# Designing a minibinder for UPF0235 protein E6Q90_09345

Target, UPF0235 protein E6Q90_09345: MRITVRAKPGAKRPRVRWHPAERQTDGSPSFAGGALRDGSLEVAVRARAVEGAANEAVRDAVAAALGVRRSAVTIVRGHTGRLKLVEVEGSDGQIGAALTRLAQGTDVGSPG

Starting binder: NNEEEEEEENEELFRNFLVMVKYFDEQLKAGKMSDETFEEMVAHLEGFLRRMREAGMEDEAEDARAELARLRRRRAQ

Predicted structure:
């Protein structure tokens, strides 16, 4: 499954929150401008480090939030930017259920 | 301020690019890639590449170039 991730550097606490896509009434995908038109995973990290270190923190946070191994999370596009396209290996059903939990506003992005 | 507006425009440009990449991946997986769809995808990706270069978005432009190369390889097969 490919997921759009928005990294938020400089956060005081790491957190992960899912922002579902805004759907049109006919169910078609929307290419119209707007931050939430396509579903995106907000990933807040403490460090403002860029390049490899920030990307590893994002991979770790995504893996933890979705309950998958780090090796199952790959940044496909956007390596140097805040917006990234991330591939997650695993059951689409299980990943989708995790995203639903991350949209409910409960702070459960870090198991522990 | 103009720098904040440019950063927002650049982020939106890259967001739209990523949305299009996901849409194209879905079409490829579904086997719905007609010649007309390929030509449309090439035109869109070339437009993103040009706009990203004009905006100085070098890393993003490389992502767009990689998508163009991927699309062209699939068409040749």
């Amino acid at each position: 499954m490919r997921i759009t991730v928005r990294a938020k550097p400089g956060a005081k606490r790491p957190r992960v929150r899912w922002h579902p896509a805004e759907r049109q009434t006919d169910g078609s995908p929307s290419f119209a401008g707007g931050a939430l038109r396509d579903g995106s995973l907000e990933v807040a990290v403490r460090a403002r480090a860029v390049e490899g270190a920030a990307n590893e923190a994002v991979r770790d946070a995504v893996a933890a939030a979705l309950g998958v191994r780090r090796s199952a999370v790959t940044i496909v596009r956007g390596h140097t930017g805040r917006l990234k396209l991330v591939e997650v290996e695993g059951s689409d059903g299980q990943i989708g259920a995790a995203l639903t939990r991350l949209a409910q506003g409960t702070d459960v992005g870090s198991p522990g | 301020n103009n720098e904040e507006e440019e950063e927002e425009e650049n982020e939106e440009l890259f967001r739209n690019f990523l949305v299009m990449v996901k849409y194209f991946d879905e079409q490829l997986k579904a086997g719905k890639m007609s010649d007309e769809t390929f030509e449309e995808m090439v035109a869109h990706l070339e437009g993103f590449l040009r706009r990203m270069r004009e905006a100085g978005m070098e890393d993003e432009a490389e992502d767009a170039r990689a998508e163009l190369a991927r699309l062209r390889r699939r068409r040749a097969q």

Every structure described here, and every gain, loss or lack of change in binding, is computed rather than measured.

## Helix 1 and its neighbours in helix 3

Trial 1. What does E7F/K22S/A66E do to the starting binder? Its Glu7 forms a salt bridge with target Arg82, its Lys22 rests against target Arg2 and Leu85 while pairing with Asp38, and its Ala66 grazes target Arg77.

Prediction: The variant is expected to bind far worse, and the start remains the running best. No reliable binding arrangement emerges. Removing the charge pairs may contribute, but the mutations cannot be judged separately.

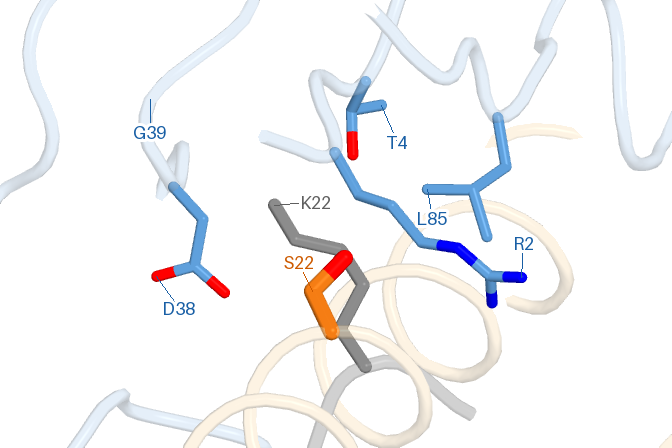
K22S, with the old side chain in gray, the new one in orange, and target residues including Arg2, Asp38 and Leu85 in blue. These views use one predicted model apiece and draw its polar contacts as dashes; the text counts only contacts that most of the models share.

Trial 2. How does E7L/L18R fare? Binder Glu7 pairs with target Arg82, and binder Leu18 lies against target Leu83 and Lys84.

Prediction: These mutations are predicted to impair binding severely and are dropped. The binder's placement becomes uncertain, perhaps because arginine brings a charge into a spot suited to nonpolar packing.

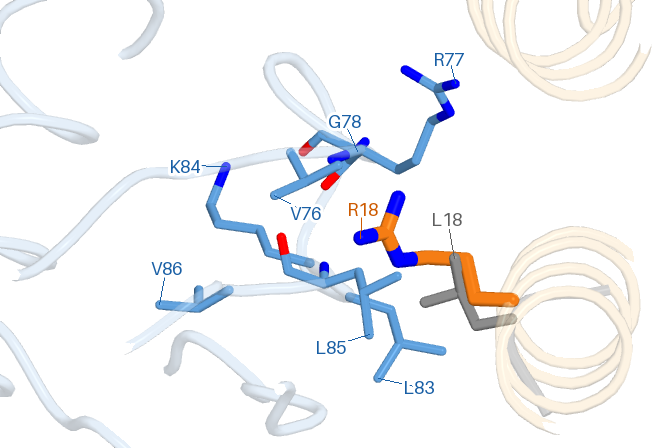
L18R, overlaid on the earlier pose near target Leu83, Lys84 and Leu85.

Trial 3. What follows from K22W/D63W/A66E? Binder Lys22 contacts target Arg2, Asp38 and Leu85. In helix 3, binder Asp63 leans on target Arg77 and hydrogen-bonds to the backbone of Gly78, while binder Ala66 just reaches that arginine.

Prediction: Affinity is expected to fall sharply, so the start stays. The complex has no dependable structure. Tryptophan may be too bulky at either site, and it cannot accept a hydrogen bond as aspartate can.

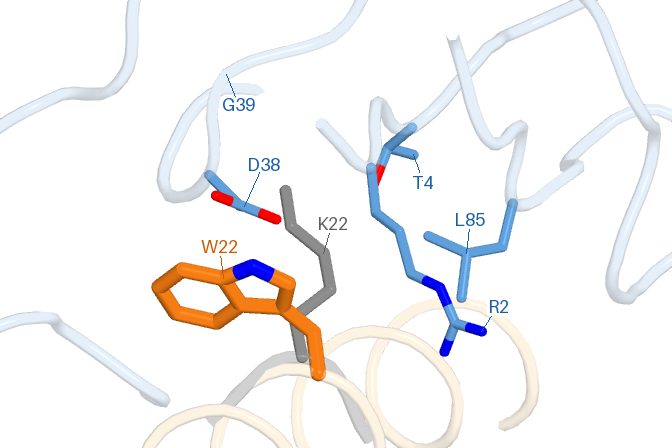
K22W, overlaid on the earlier pose near target Arg2, Asp38 and Leu85.

Trial 4. What about F14H/K22Q/A66V? Binder Phe14 sits against target Gly78 and Leu83, binder Lys22 meets target Arg2, Asp38 and Leu85, and binder Ala66 brushes target Arg77.

Prediction: This set is predicted to diminish binding greatly and is discarded. No clear pose results. Histidine is more polar than phenylalanine and may cover target Leu83 less well, while glutamine cannot keep the salt bridge.

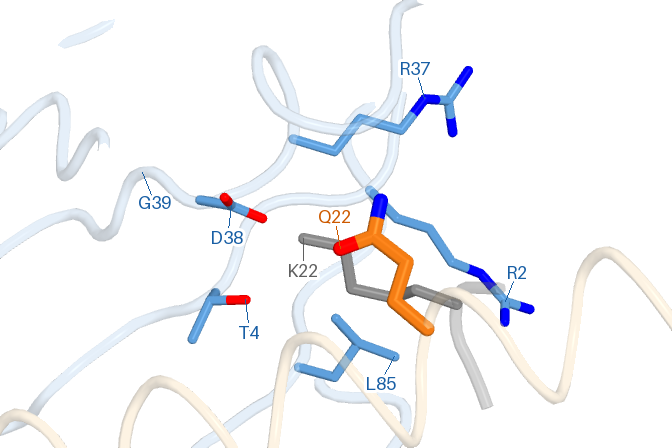
K22Q beside target Arg2, Asp38 and Leu85.

## The binder face near target Arg6, Asp38 and Leu85

Trial 5. How does the design respond to E11D/R15K/V19S? Binder Glu11 forms salt bridges with target Arg6 and Arg82, and binder Arg15 sits near the like charge of Arg6. Both touch target Leu83, while binder Val19 meets target Asp38.

Prediction: It is predicted to bind much worse, and nothing is kept. The binder cannot be placed with confidence. Charges are preserved, so the shorter reach of aspartate or the loss of valine's packing could matter.

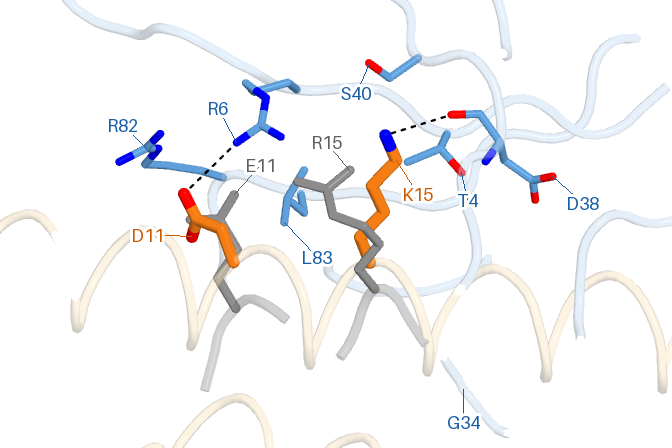
R15K and E11D near target Arg6, Asp38, Arg82 and Leu83.

Trial 6. What happens with R15L/V19G? Binder Arg15 lies against target Leu83 and near Arg6, and binder Val19 touches target Asp38.

Prediction: The pair is expected to reduce affinity greatly, leaving the start in place. No trustworthy pose is found. Any relief from charge repulsion seems outweighed, though the contacts do not show by what.

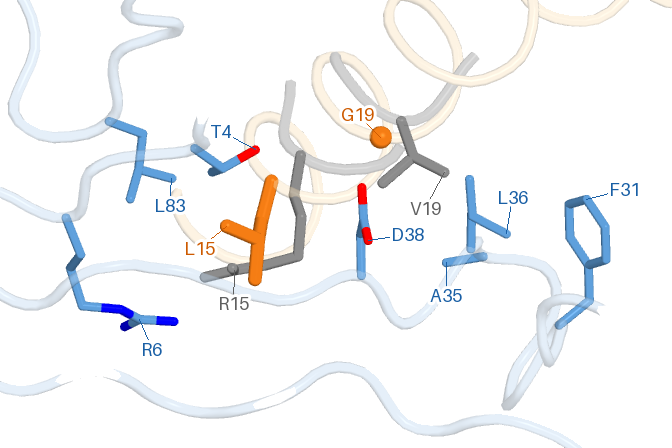
R15L and V19G near target Arg6, Asp38 and Leu83.

Trial 7. What comes of K22I/E26S? Binder Lys22 pairs with target Asp38 and rests on Arg2 and Leu85, whereas binder Glu26 has no lasting contact with the target.

Prediction: The variant is predicted to bind far better and becomes the running best. Binder Ile22 nestles against target Arg2, Ile3 and Leu85, and binder Ser26 finds no regular partner. The pose shifts, giving binder Arg15 a hydrogen bond to the backbone of target Asp38 and taking it away from Arg6 and Leu83. Binder Glu7 loses its bridge to target Arg82. A compact, branched hydrophobic side chain probably suits these target strands, although E26S may share the credit.

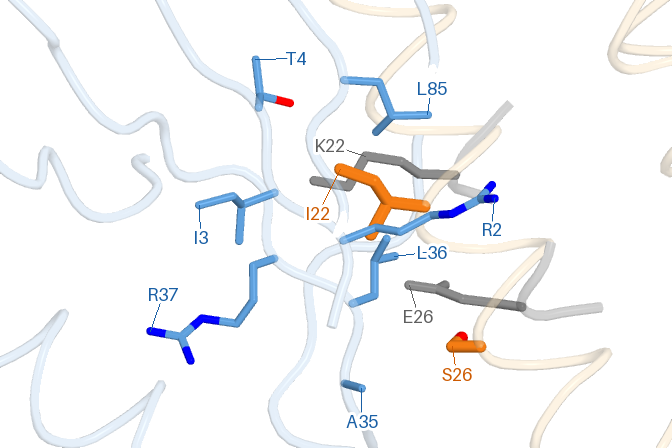
K22I and E26S, shown with target Arg2, Ile3 and Leu85.

Trial 8. What does E11L/F14K do to this running best? Binder Glu11 pairs with target Arg6 and Arg82, binder Phe14 covers target Gly78, and both touch target Leu83.

Prediction: A large loss of binding is predicted, and both mutations are dropped. The pose is unresolved. Plausibly the chemistry is reversed, with a nonpolar group facing arginines and a charge facing a nonpolar patch.

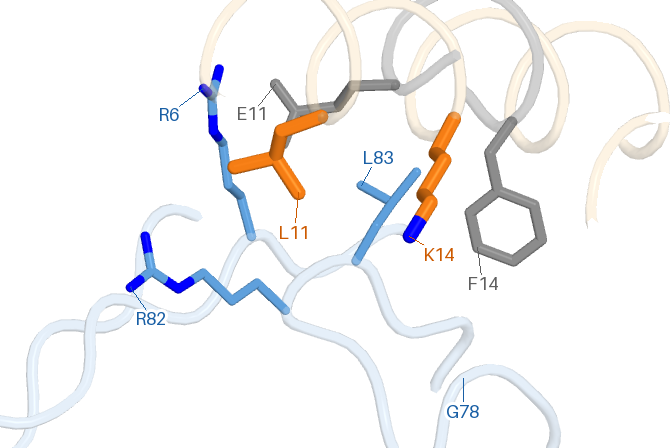
E11L and F14K near target Arg6, Gly78, Arg82 and Leu83.

Trial 9. How does R15K/V19G/E62A fare? Binder Arg15 hydrogen-bonds to the backbone of target Asp38, binder Val19 leans on that same residue, and binder Glu62 has no stable target contact.

Prediction: These mutations are expected to enhance affinity and are carried forward. Binder Lys15 keeps the hydrogen bond, binder Gly19 skims target Arg37, and binder Lys29 gains a salt bridge with target Asp92. R15K and V19G both appeared in discarded variants, so their effects may depend on accompanying mutations or the shifted pose. Alanine could also stabilize helix 3.

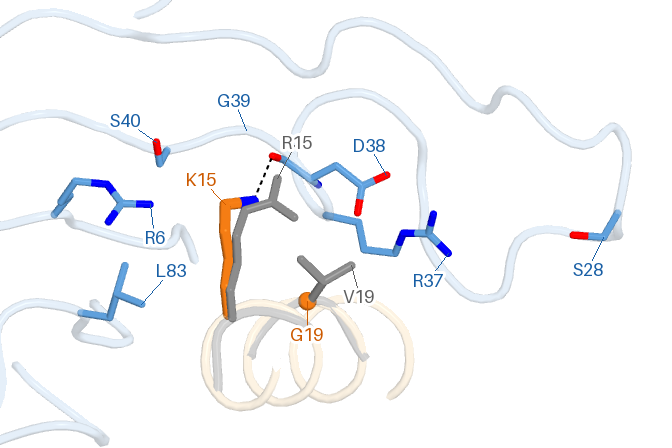
R15K and V19G near target Arg37 and Asp38.

Trial 10. What is the effect of K15F/H44E? Binder Lys15 bonds to the backbone of target Asp38, while binder His44, in helix 2, has no consistent target partner.

Prediction: The design is predicted to bind worse, so the running best stands. Binder Phe15 settles against target Thr4, Ser40 and Leu83, and the pose moves. Binder Glu11 and Tyr23 gain contacts with target Arg82 and Pro29, respectively, but binder Phe14 leaves target Gly78 and binder Leu18 leaves target Leu83 and Lys84. The gains apparently do not repay the lost hydrogen bond and central packing.

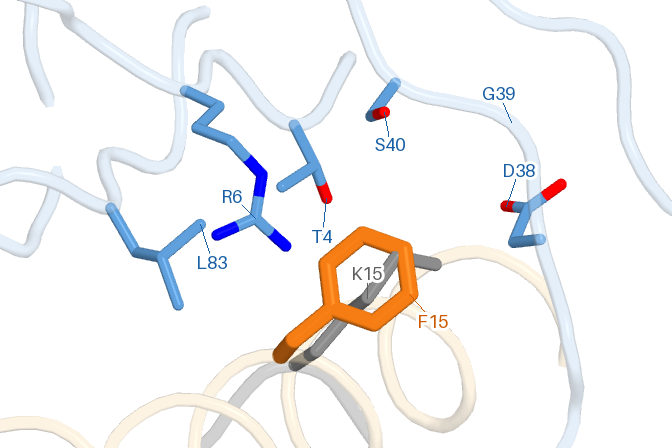
K15F beside target Thr4, Asp38, Ser40 and Leu83.

## The hydrophobic patch and its edges

Trial 11. Where does F14L/K15L/V21A lead? Binder Phe14 covers target Gly78 and Leu83, binder Lys15 bonds to the backbone of target Asp38, and binder Val21 lightly touches target Leu85.

Prediction: The combination is predicted to impair binding heavily and is set aside. It yields no reliable pose. Smaller side chains may leave the patch poorly covered, and leucine cannot replace lysine's hydrogen bond.

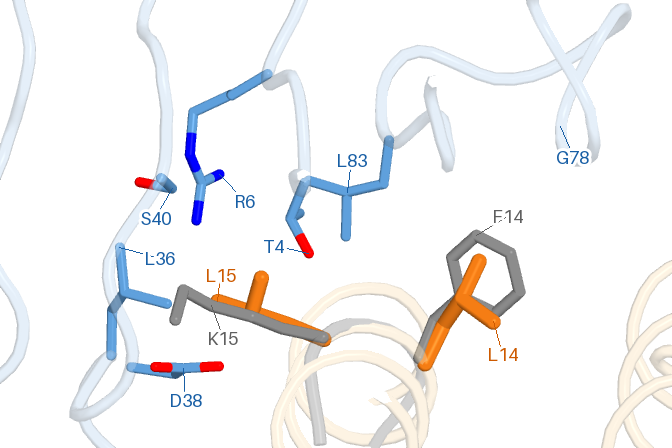
K15L and F14L near target Asp38, Gly78 and Leu83.

Trial 12. What about I22F/E67Y? Binder Ile22 now contacts target Arg2, Ile3, Leu36, Arg37 and Leu85, and binder Glu67 lies along target Arg77 in a salt bridge.

Prediction: Much weaker binding is expected, and neither mutation is kept. The binder's position is uncertain. Phenylalanine may crowd a site that fits isoleucine, while tyrosine gives up the charge that complements the arginine.

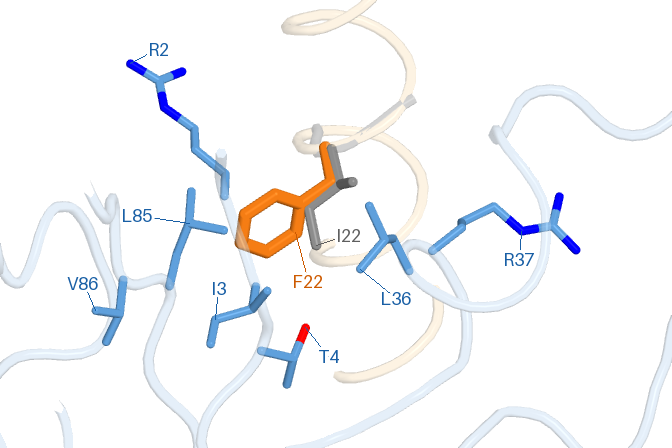
I22F, overlaid on the earlier pose near target Arg2, Ile3, Leu36 and Leu85.

Trial 13. What does Y23L/R70G do? Binder Tyr23 rests on target Arg37, and binder Arg70 sits near the like charges of target Arg2 and Arg77.

Prediction: The pair is predicted to diminish binding and is dropped. Binder Leu23 still touches target Arg37, and binder Gly70 makes no lasting contact. Binder Lys15 loses its hydrogen bond and approaches target Arg6, while binder Ile22 and Lys29 lose target Leu36 and Asp92, respectively. Glycine may loosen helix 3, or leucine may support the pose less well than tyrosine.

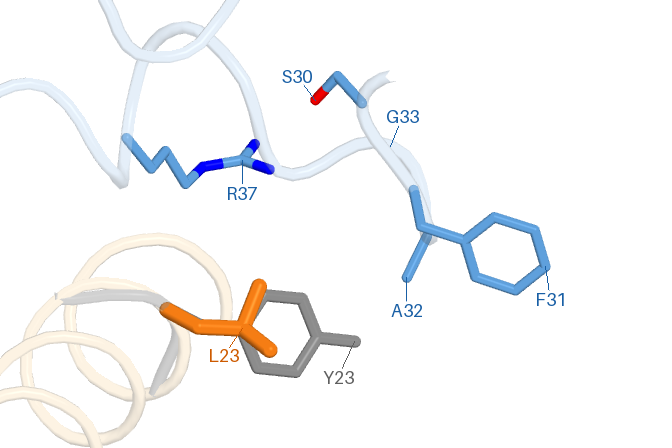
Y23L near target Phe31 and Arg37.

## The binder's loops

Trial 14. How does N1S/M33L fare? Binder Asn1 and Met33 both lie in loops, without persistent target contacts.

Prediction: These mutations are predicted to improve binding and join the running best. Neither new residue engages the target steadily, and the salt bridge from binder Lys29 to target Asp92 disappears. The contacts do not explain this gain.

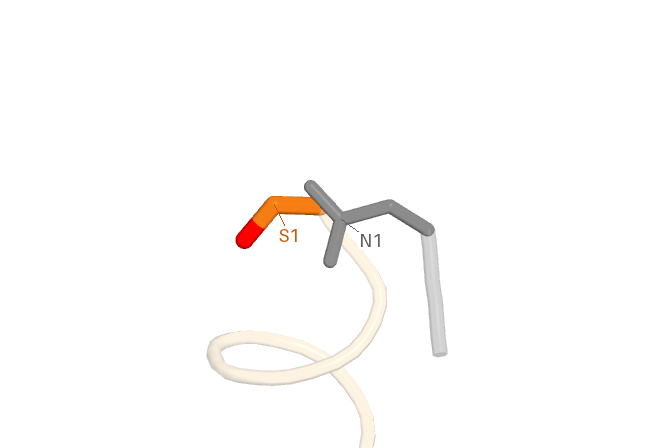
N1S, with no target residue close enough to be drawn.

## Contacts with the target's arginines

Trial 15. What follows from E11V/K15P? Binder Glu11 pairs with target Arg6 and touches Leu83, and binder Lys15 bonds to the backbone of target Asp38.

Prediction: The variant is predicted to bind far worse and is discarded. No convincing pose emerges. Neither replacement can make the former polar interaction, and proline probably distorts helix 1.

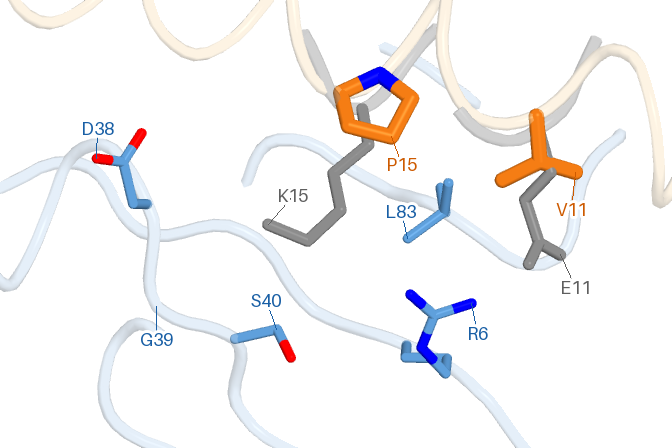
K15P and E11V, overlaid on the earlier pose near target Arg6, Asp38 and Leu83.

Trial 16. What happens with I22S/Y23F/R70L? Binder Ile22 sits among target Arg2, Ile3, Leu36, Arg37 and Leu85. Binder Tyr23 touches target Arg37, and binder Arg70 lies near target Arg2 and Arg77.

Prediction: This set is expected to reduce affinity sharply, so the running best holds. In a different pose, binder Ser22 touches and hydrogen-bonds to target Asp38, binder Phe23 meets target Phe31, and binder Leu70 lies against target Arg77. Losing isoleucine's packing is a likely cause, though it is not tested alone.

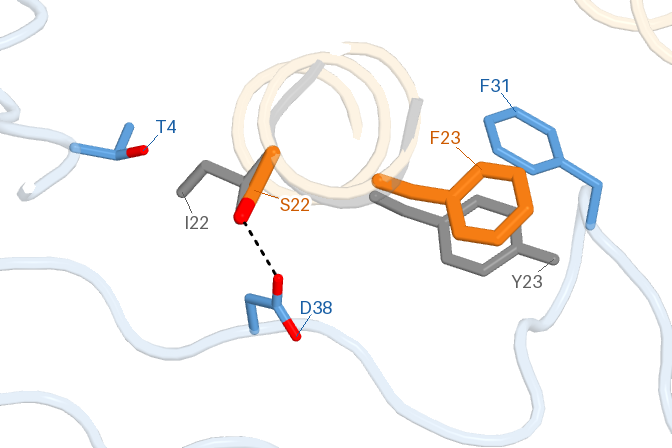
I22S and Y23F near target Phe31 and Asp38, with the old binder overlaid on the variant.

Trial 17. How does the design respond to E11V/D25E? Binder Glu11 forms a salt bridge with target Arg6 and touches Leu83, while binder Asp25 pairs with target Arg2.

Prediction: Binding is predicted to be much worse, and the mutations are dropped. The binder adopts another pose, with its Val11 against target Arg6 and its Glu25 paired with target Arg77. The original salt bridges may help set the alignment of helix 1.

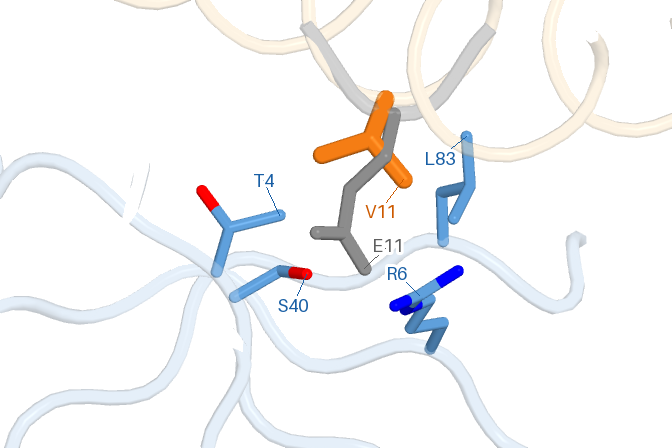
E11V near target Arg6 and Leu83, with the old binder overlaid on the variant.

## What this target wants from a binder

The overall best comes from trial 14. It carries N1S/R15K/V19G/K22I/E26S/M33L/E62A, has a confidently modelled interface, and is predicted to bind far better than the start.

Final binder: SNEEEEEEENEELFKNFLGMVIYFDSQLKAGKLSDETFEEMVAHLEGFLRRMREAGMEDEAADARAELARLRRRRAQ

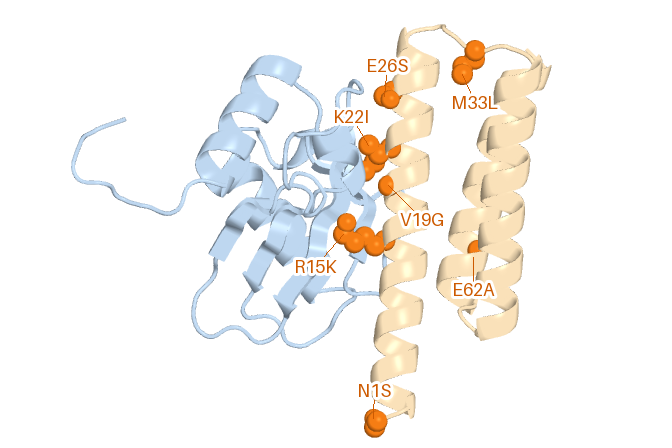
The whole final complex, with the target in pale blue, the binder in pale orange, and side chains that differ from the start as orange spheres.

The predictions favor a hydrophobic stripe along binder helix 1. Aromatic Phe14 covers target Gly78 and Leu83, binder Leu18 lies along target Leu83 to Leu85, and the binder's compact, branched Ile22 fits among target Arg2, Ile3, Leu36, Arg37 and Leu85. Binder Tyr23 adds packing against target Arg37.

Around this stripe, they favor acidic side chains facing arginines: binder Glu11, Asp25 and Glu67 pair with target Arg6, Arg2 and Arg77, respectively. Hydrogen bonds complete the rim, joining binder Lys15 to the backbone of target Asp38, binder Asp59 to target Thr80, and binder Asp63 to the backbone of target Gly78.

They disfavor variants that put charge at binder position 14 or 18, aromatic bulk or a small polar group at 22, a nonpolar residue at 15, or a replacement for Glu11. Removing a nearby like charge is no guarantee of a predicted gain. Because every trial combines mutations, these preferences are inferences about individual positions.